A minibinder series against Vibrio DNA polymerase III subunit psi

The starting design is a 68-residue minibinder that lays its first helix and the following loop across a mostly helical face of the psi subunit of Vibrio DNA polymerase III. All structures here are computed rather than measured, so every effect on binding should be read as a prediction.

Target sequence: MSFRQQDYLQEMGIQRWILHRPQLVHGVSSQTVDLEDSCQLLIVSPVLPEGKFATLFEKVLKSFSVAADESMYIHPENLHRLGKHALKWVWFAGCQPVEGIAPRQLVSPLLSLIEGNPLHRRELWRQICAYQESDV

Starting design: SRRELRRERRELIILLRLFKIYLLIMGPWPGVPGSMSPQELRKFLAEARAQRAEIAETIRELRAAAQQ

Backbone model:
Amino acid sequence: MSFRQQDYLQEMGIQRWILHRPQLVHGVSSQTVDLEDSCQLLIVSPVLPEGKFATLFEKVLKSFSVAADESMYIHPENLHRLGKHALKWVWFAGCQPVEGIAPRQLVSPLLSLIEGNPLHRRELWRQICAYQESDV
Amino acid sequence: SRRELRRERRELIILLRLFKIYLLIMGPWPGVPGSMSPQELRKFLAEARAQRAEIAETIRELRAAAQQ
Repeated sequence: MSFRQQDYLQEMGIQRWILHRPQLVHGVSSQTVDLEDSCQLLIVSPVLPEGKFATLFEKVLKSFSVAADESMYIHPENLHRLGKHALKWVWFAGCQPVEGIAPRQLVSPLLSLIEGNPLHRRELWRQICAYQESDV
Repeated sequence: SRRELRRERRELIILLRLFKIYLLIMGPWPGVPGSMSPQELRKFLAEARAQRAEIAETIRELRAAAQQ
């Protein structure tokens, strides 16, 4: 398959320079991920929360009043693709934090590592508490 | 003393919010329904009660830092 496509492209030589131009290579425009304005939280982690860890993730979000459908996941290697957004929170779980993405930041180990570790849980609790605002 | 009562009420409401967050973060995380045995639940509740003073102190520290 691929060498047949290669032969076809070489016969149409002018198509090759079009693929070399960044604005015509859909990777540049399709690499940018815009988030909906309703998306309040982005979790950045090398591991996608699944199963019981997705449930734990949702429980943590509930502690600061973010619904699961107001969140999105991205792998740290893809964070540079982040485009337009209205995030209020960014959570770095198991990776290096990057400043300037959202006004409130959480940093923790992987969800799997904090599940069984009360010290990691307490540190996460302290970070969340630091952002609690009085509305009374 | 009316201002003192409102301040005390506000402080209590904030403390209860932070304690609710504590229960969500430090309590049993979902997995298997009924995952915490009665003994484990009793131990967790006793630990939460013992930590109530520490939670209140943490709240005072956070509020002091925010006033800088």

On the binder's first helix, L18, I21, Y22 and I25 gather around target W125, while R10 and I14 lie against the target's C-terminal tail. The binder's loop runs past target K59 and R121, and its second helix reaches target R122 and W125. Each candidate is made from the best design so far and compared with it, and all changes are in the binder.

The first candidate is R17→K + I21→V + I25→E. R17 only grazes the target's tail, I21 rests on target S63, W125, I128 and Q132, and I25 sits among target V60, S63, R121, W125 and I128. The candidate is expected to be a weaker binder. It has no reliable pose. A charge in the largely nonpolar surroundings of position 25 is a plausible cause, though the three changes cannot be separated.

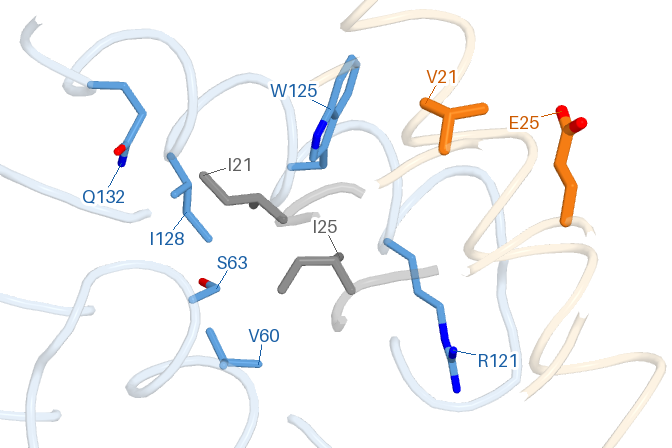
I25→E and I21→V laid onto the earlier pose, with old side chains gray, new ones orange and target residues, including V60, W125 and I128, blue. Here and below, any dashes link polar atoms that lie close in one sampled model; the text counts only contacts that most of the models share.

L18→D puts an acid in place of a leucine that lies against target C129 and Q132 and hydrogen-bonds through its backbone to target W125. The result is a predicted loss. The binder cannot be placed with confidence, which suggests that this version of the design depends on the leucine's nonpolar contact.

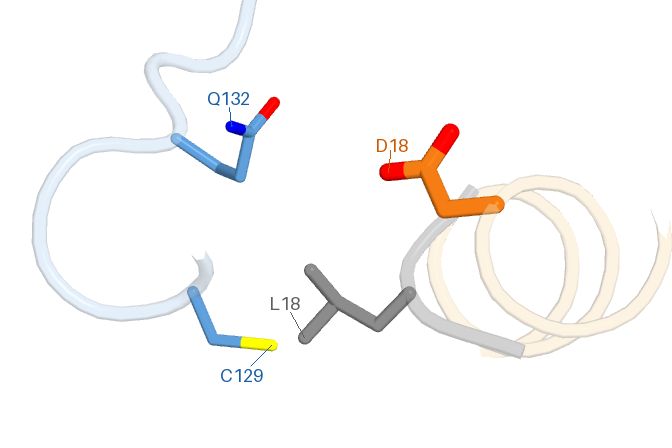
L18→D laid onto the earlier pose, beside target C129 and Q132.

W29→D replaces a loop tryptophan that leans on target L56, K59, E115 and R121. The modelled interaction gets much stronger, and the change is carried forward. D29 forms salt bridges with target K59 and R121, so a carboxylate probably suits this basic spot better than a bulky ring, despite the like charge of target E115 nearby. Elsewhere, binder R10 and I14 gain contacts with the target's tail, while binder L24, M26 and G27 give up contacts with target K59, P118 and R121, respectively.

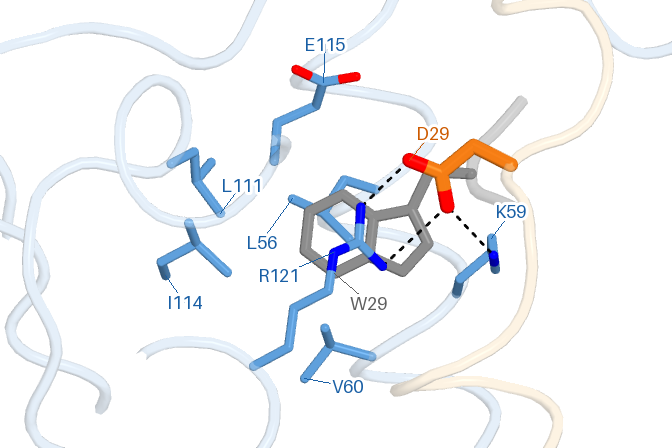
W29→D among target L56, K59, E115 and R121.

I21→A trims a side chain that touches target S63, W125, I128, C129 and Q132. This candidate is predicted to bind more tightly and becomes the best design so far. A21 only brushes target S63, W125 and Q132, and binder I25 loses some packing, but binder L18 regains its backbone hydrogen bond to target W125. A smaller residue may let the helix settle more comfortably, although the contacts alone do not establish that.

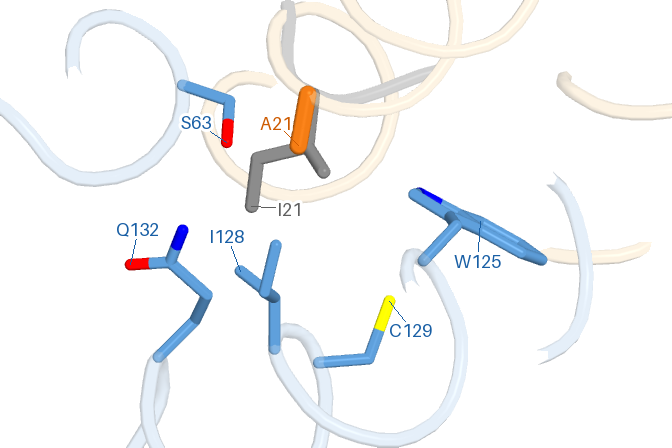
I21→A facing target S63, W125, I128, C129 and Q132.

I13→T + R17→L + L18→D alters three positions on the first helix. I13 touches target V136, R17 hydrogen-bonds to the backbone of target Q132, and L18 lies on target C129 and Q132. Together they give a predicted gain, and all three are kept. T13 still touches target V136, and L17 skims target Q132 and V136. D18 keeps the backbone bond to target W125 and lies against target C129 and the similarly charged E133. New hydrogen bonds join binder K20 to target S65 and binder R10 to the backbone of target V136, and these may contribute. No single change can take the credit. Since L18→D alone is a predicted loss in the starting design, its effect either depends on context or is outweighed here.

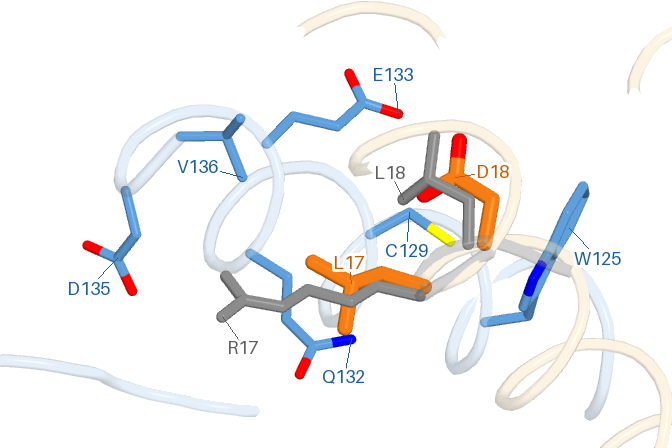
L18→D and R17→L near target W125, C129, Q132, E133 and V136.

On the second helix, E40→L replaces a glutamate that rests against target P118. The predicted loss is large. No dependable pose emerges, so the reason is uncertain. Leucine could in principle pack on proline, which hints that the glutamate's charge or polarity matters beside this arginine-bearing target helix.

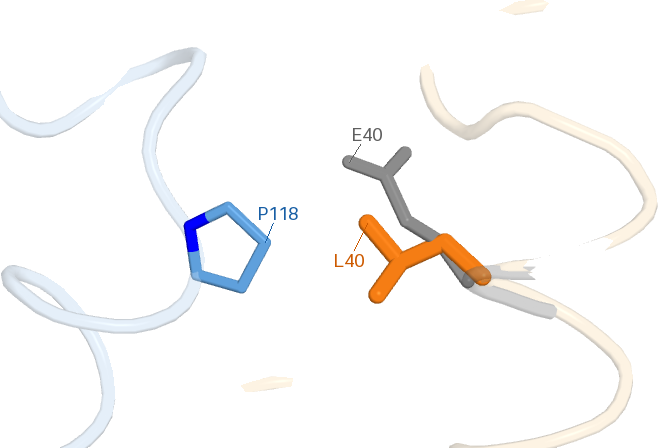
E40→L laid onto the earlier pose, next to target P118.

R10→G + P30→V + E47→M spans both helices and the loop. R10 lies along target V136 and hydrogen-bonds to its backbone, P30 touches target K59, and E47 just reaches target R122. This candidate is expected to be a far weaker binder. Its placement is unresolved. Glycine removes the arginine's contacts and can destabilize a helix, and losing proline may loosen the loop, but the share of each change is unknown.

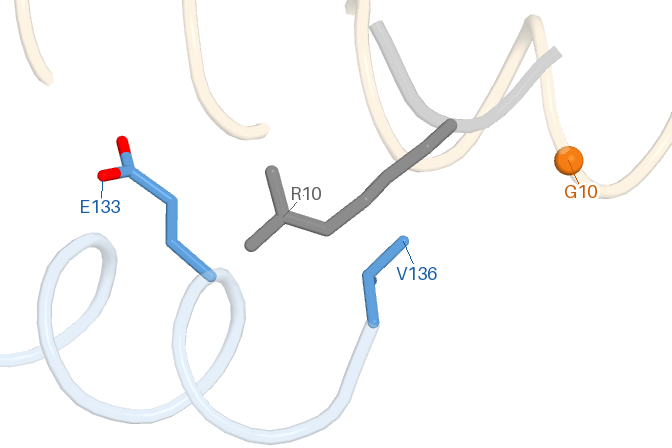
R10→G laid onto the earlier pose, near target E133 and V136.

L24→E changes a leucine that sits against target K62 and S63 and makes a backbone hydrogen bond to target K59. The modelled interaction gets much weaker. There is no trustworthy pose, even though the nearby lysines might seem to invite an acid. Lysine also has a long nonpolar stem, and packing against that may be what counts here.

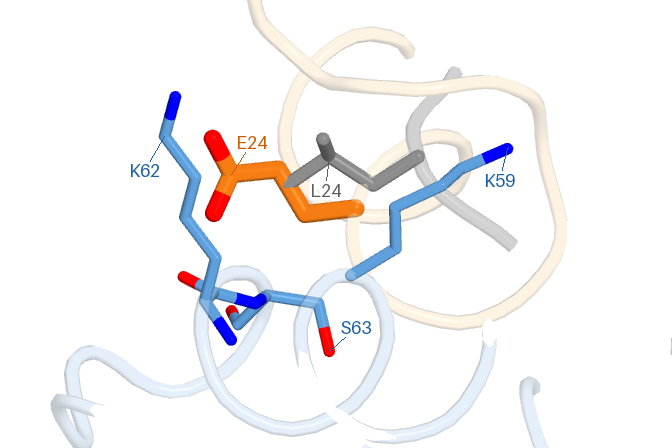
L24→E laid onto the earlier pose, beside target K59, K62 and S63.

L17→I swaps in an isomer where the leucine makes only light contact with target Q132 and V136. The candidate is predicted to bind much more weakly. I17 packs against target C129 and E133, while binder K20 loses its hydrogen bond to target S65. Branching close to the backbone may nudge the helix, adding local contact at the expense of a polar bond elsewhere.

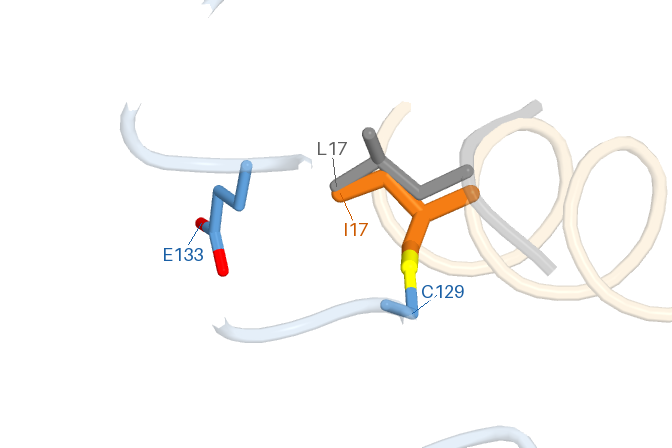
L17→I with the old binder laid onto the new pose, by target C129 and E133.

A21→W puts the largest side chain where alanine sits at the edge of contact with target S63, W125 and C129. A large predicted loss follows. W21 touches target V60, R121, L124 and W125 and hydrogen-bonds to target S63, but the binder adopts a different pose. The ring probably cannot fit the earlier arrangement, in keeping with the predicted preference for alanine over isoleucine.

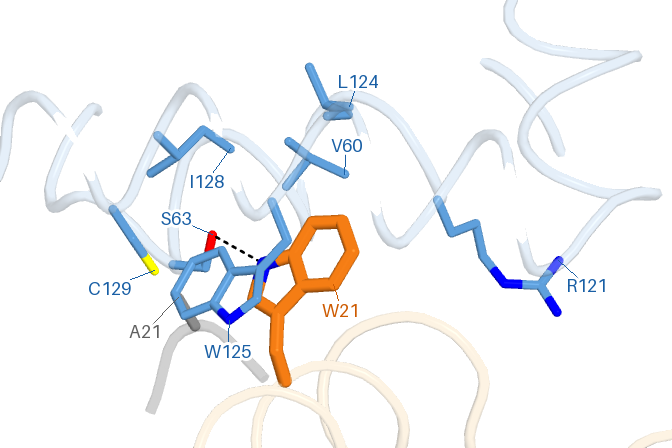
A21→W among target V60, S63, R121, L124 and W125.

R10→M exchanges the arginine that packs against target V136 and bonds to its backbone. The candidate is expected to be a much weaker binder. No pose can be assigned with confidence. Methionine is also long but cannot donate that hydrogen bond, so the arginine's charged tip is likely what holds the end of the target chain.

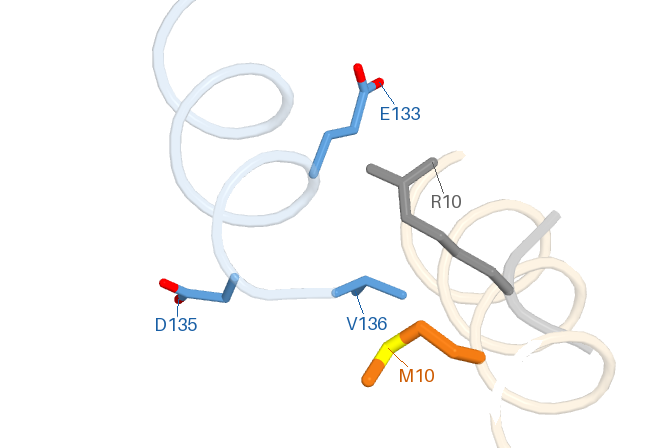
R10→M laid onto the earlier pose, near target E133, D135 and V136.

L24→Y brings an aromatic ring to the position lying on target K62 and S63. The modelled interaction becomes far weaker. Y24 keeps the backbone bond to target K59 but loses the leucine's packing, and binder E40 parts from target P118. The flat, longer side chain seems a poor match for this surface.

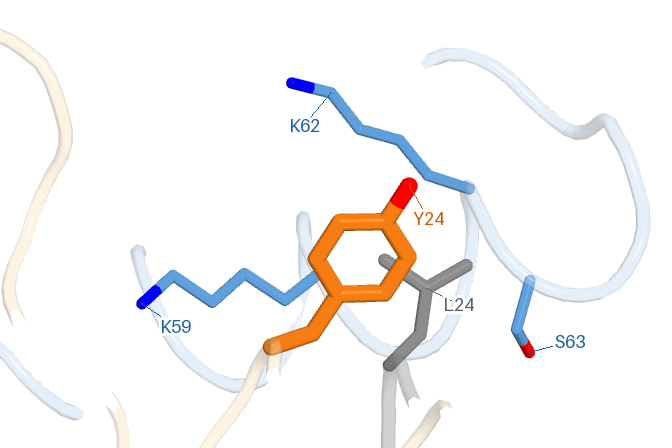
L24→Y beside target K59, K62 and S63.

Y22→L removes a ring that rests against target W125. This brings a large predicted loss. With no reliable pose to inspect, one inference is that leucine cannot reproduce the broad aromatic contact between tyrosine and tryptophan.

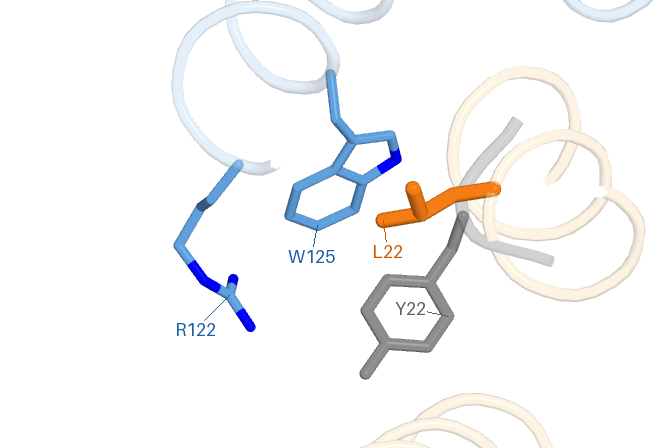
Y22→L laid onto the earlier pose, by target R122 and W125.

K20→G + L24→F + E40→F affects three contacting residues. K20 hydrogen-bonds to target S65 and the backbone of target K62, L24 lies on target K62 and S63, and E40 meets target P118. The combination is predicted to bind far more weakly. Its pose is uncertain, and any of the changes could contribute: glycine cannot make the lysine's side-chain bonds, and the other replacements tried alone at positions 24 and 40 are large predicted losses.

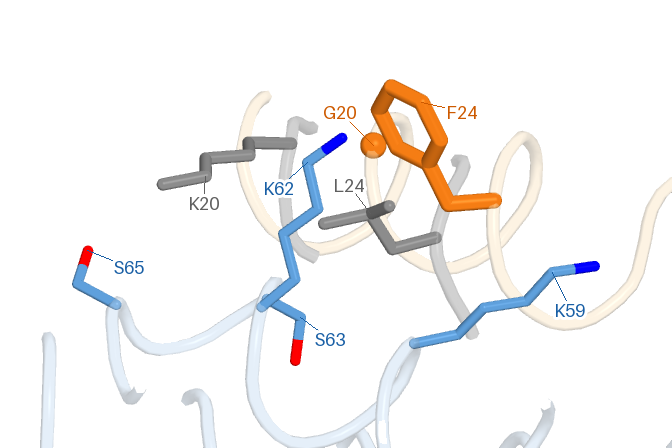
L24→F and K20→G near target K59, K62, S63 and S65.

Y22→M offers target W125 a flexible side chain in place of the tyrosine it touches. The candidate is expected to be a much weaker binder. It also lacks a dependable pose. Taken with the leucine result, this suggests that nonpolar character is not enough at position 22, and that the ring, or perhaps its hydroxyl, matters.

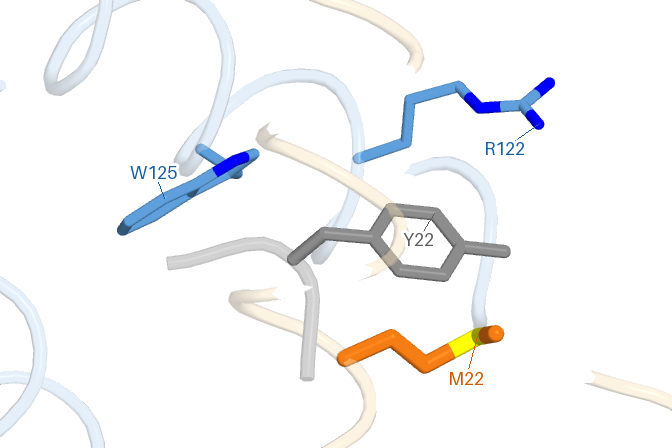
Y22→M next to target R122 and W125.

T13→I + I14→V + D18→N changes the stretch facing the target's tail. T13 touches target V136, I14 touches target E133 and V136, and D18 lies against target C129 and E133. Predicted binding is about the same, and the changes are not carried forward. I13 and V14 keep the same partners. N18 retains its contacts with target W125 and C129 but sheds both the packing and the charge repulsion with target E133. These positions may be tolerant, or small effects may cancel.

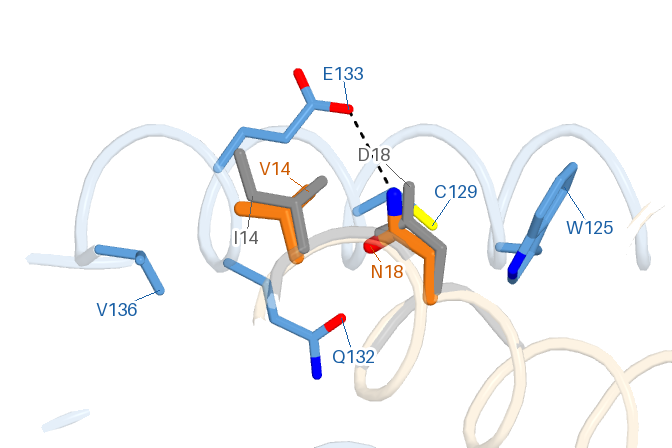
D18→N and I14→V near target W125, C129, E133 and V136.

I25→M replaces a branched residue that nestles among target V60, S63, R121 and W125, with a backbone hydrogen bond to target R121. The modelled interaction gets much weaker. The binder has no convincing placement. Since methionine is also nonpolar, the site probably selects for isoleucine's compact shape, a reading consistent with the predicted loss for the candidate containing I25→E.

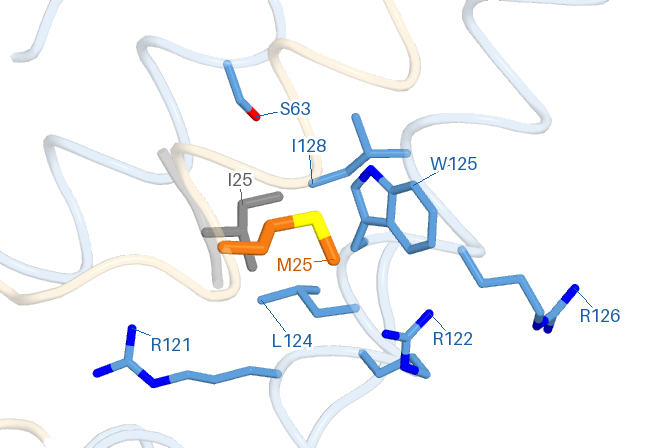
I25→M laid onto the earlier pose, among target S63, R121, W125 and I128.

The best design overall carries I13→T + R17→L + L18→D + I21→A + W29→D. It is predicted to bind far more tightly than the start, and its interface is modelled with confidence.

Final design: SRRELRRERRELTILLLDFKAYLLIMGPDPGVPGSMSPQELRKFLAEARAQRAEIAETIRELRAAAQQ

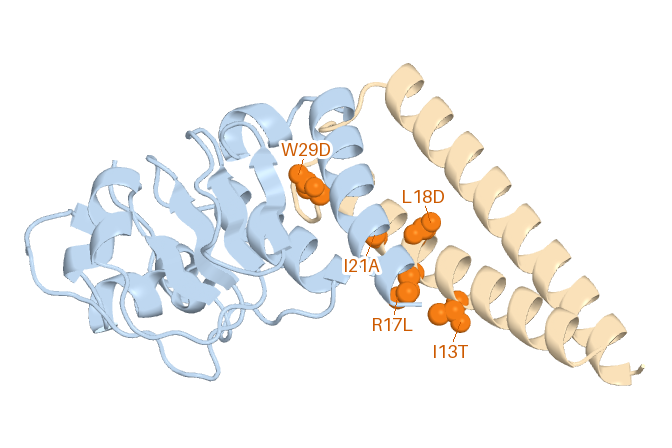
The whole final complex, with the target pale blue, the binder pale orange and side chains that differ from the start as orange spheres.

Against this target, the predictions favor a closely fitted nonpolar center on the binder: isoleucine at 25 among target V60, S63, R121 and W125, tyrosine at 22 against target W125, and leucine at 24 on target K62 and S63. Position 21 does best with a small alanine, and position 17 favors leucine over isoleucine despite its light contact. Binder M26, P28 and P30 also touch the target, but none is varied alone.

Around that center, the predictions favor charged and polar binder residues. The clearest is aspartate at 29, bridging target K59 and R121. Arginine at 10 holds target V136, glutamate at 40 sits by target P118, and lysine at 20 bonds to target K62 and S65, though its role is not isolated. Positions 13, 14 and 18 appear to accept conservative changes, at least together. The changes to avoid are bulk at 21, an acid or an aromatic ring at 24, leucine or methionine at 22, methionine and probably an acid at 25, and nonpolar replacements at 10 and 40.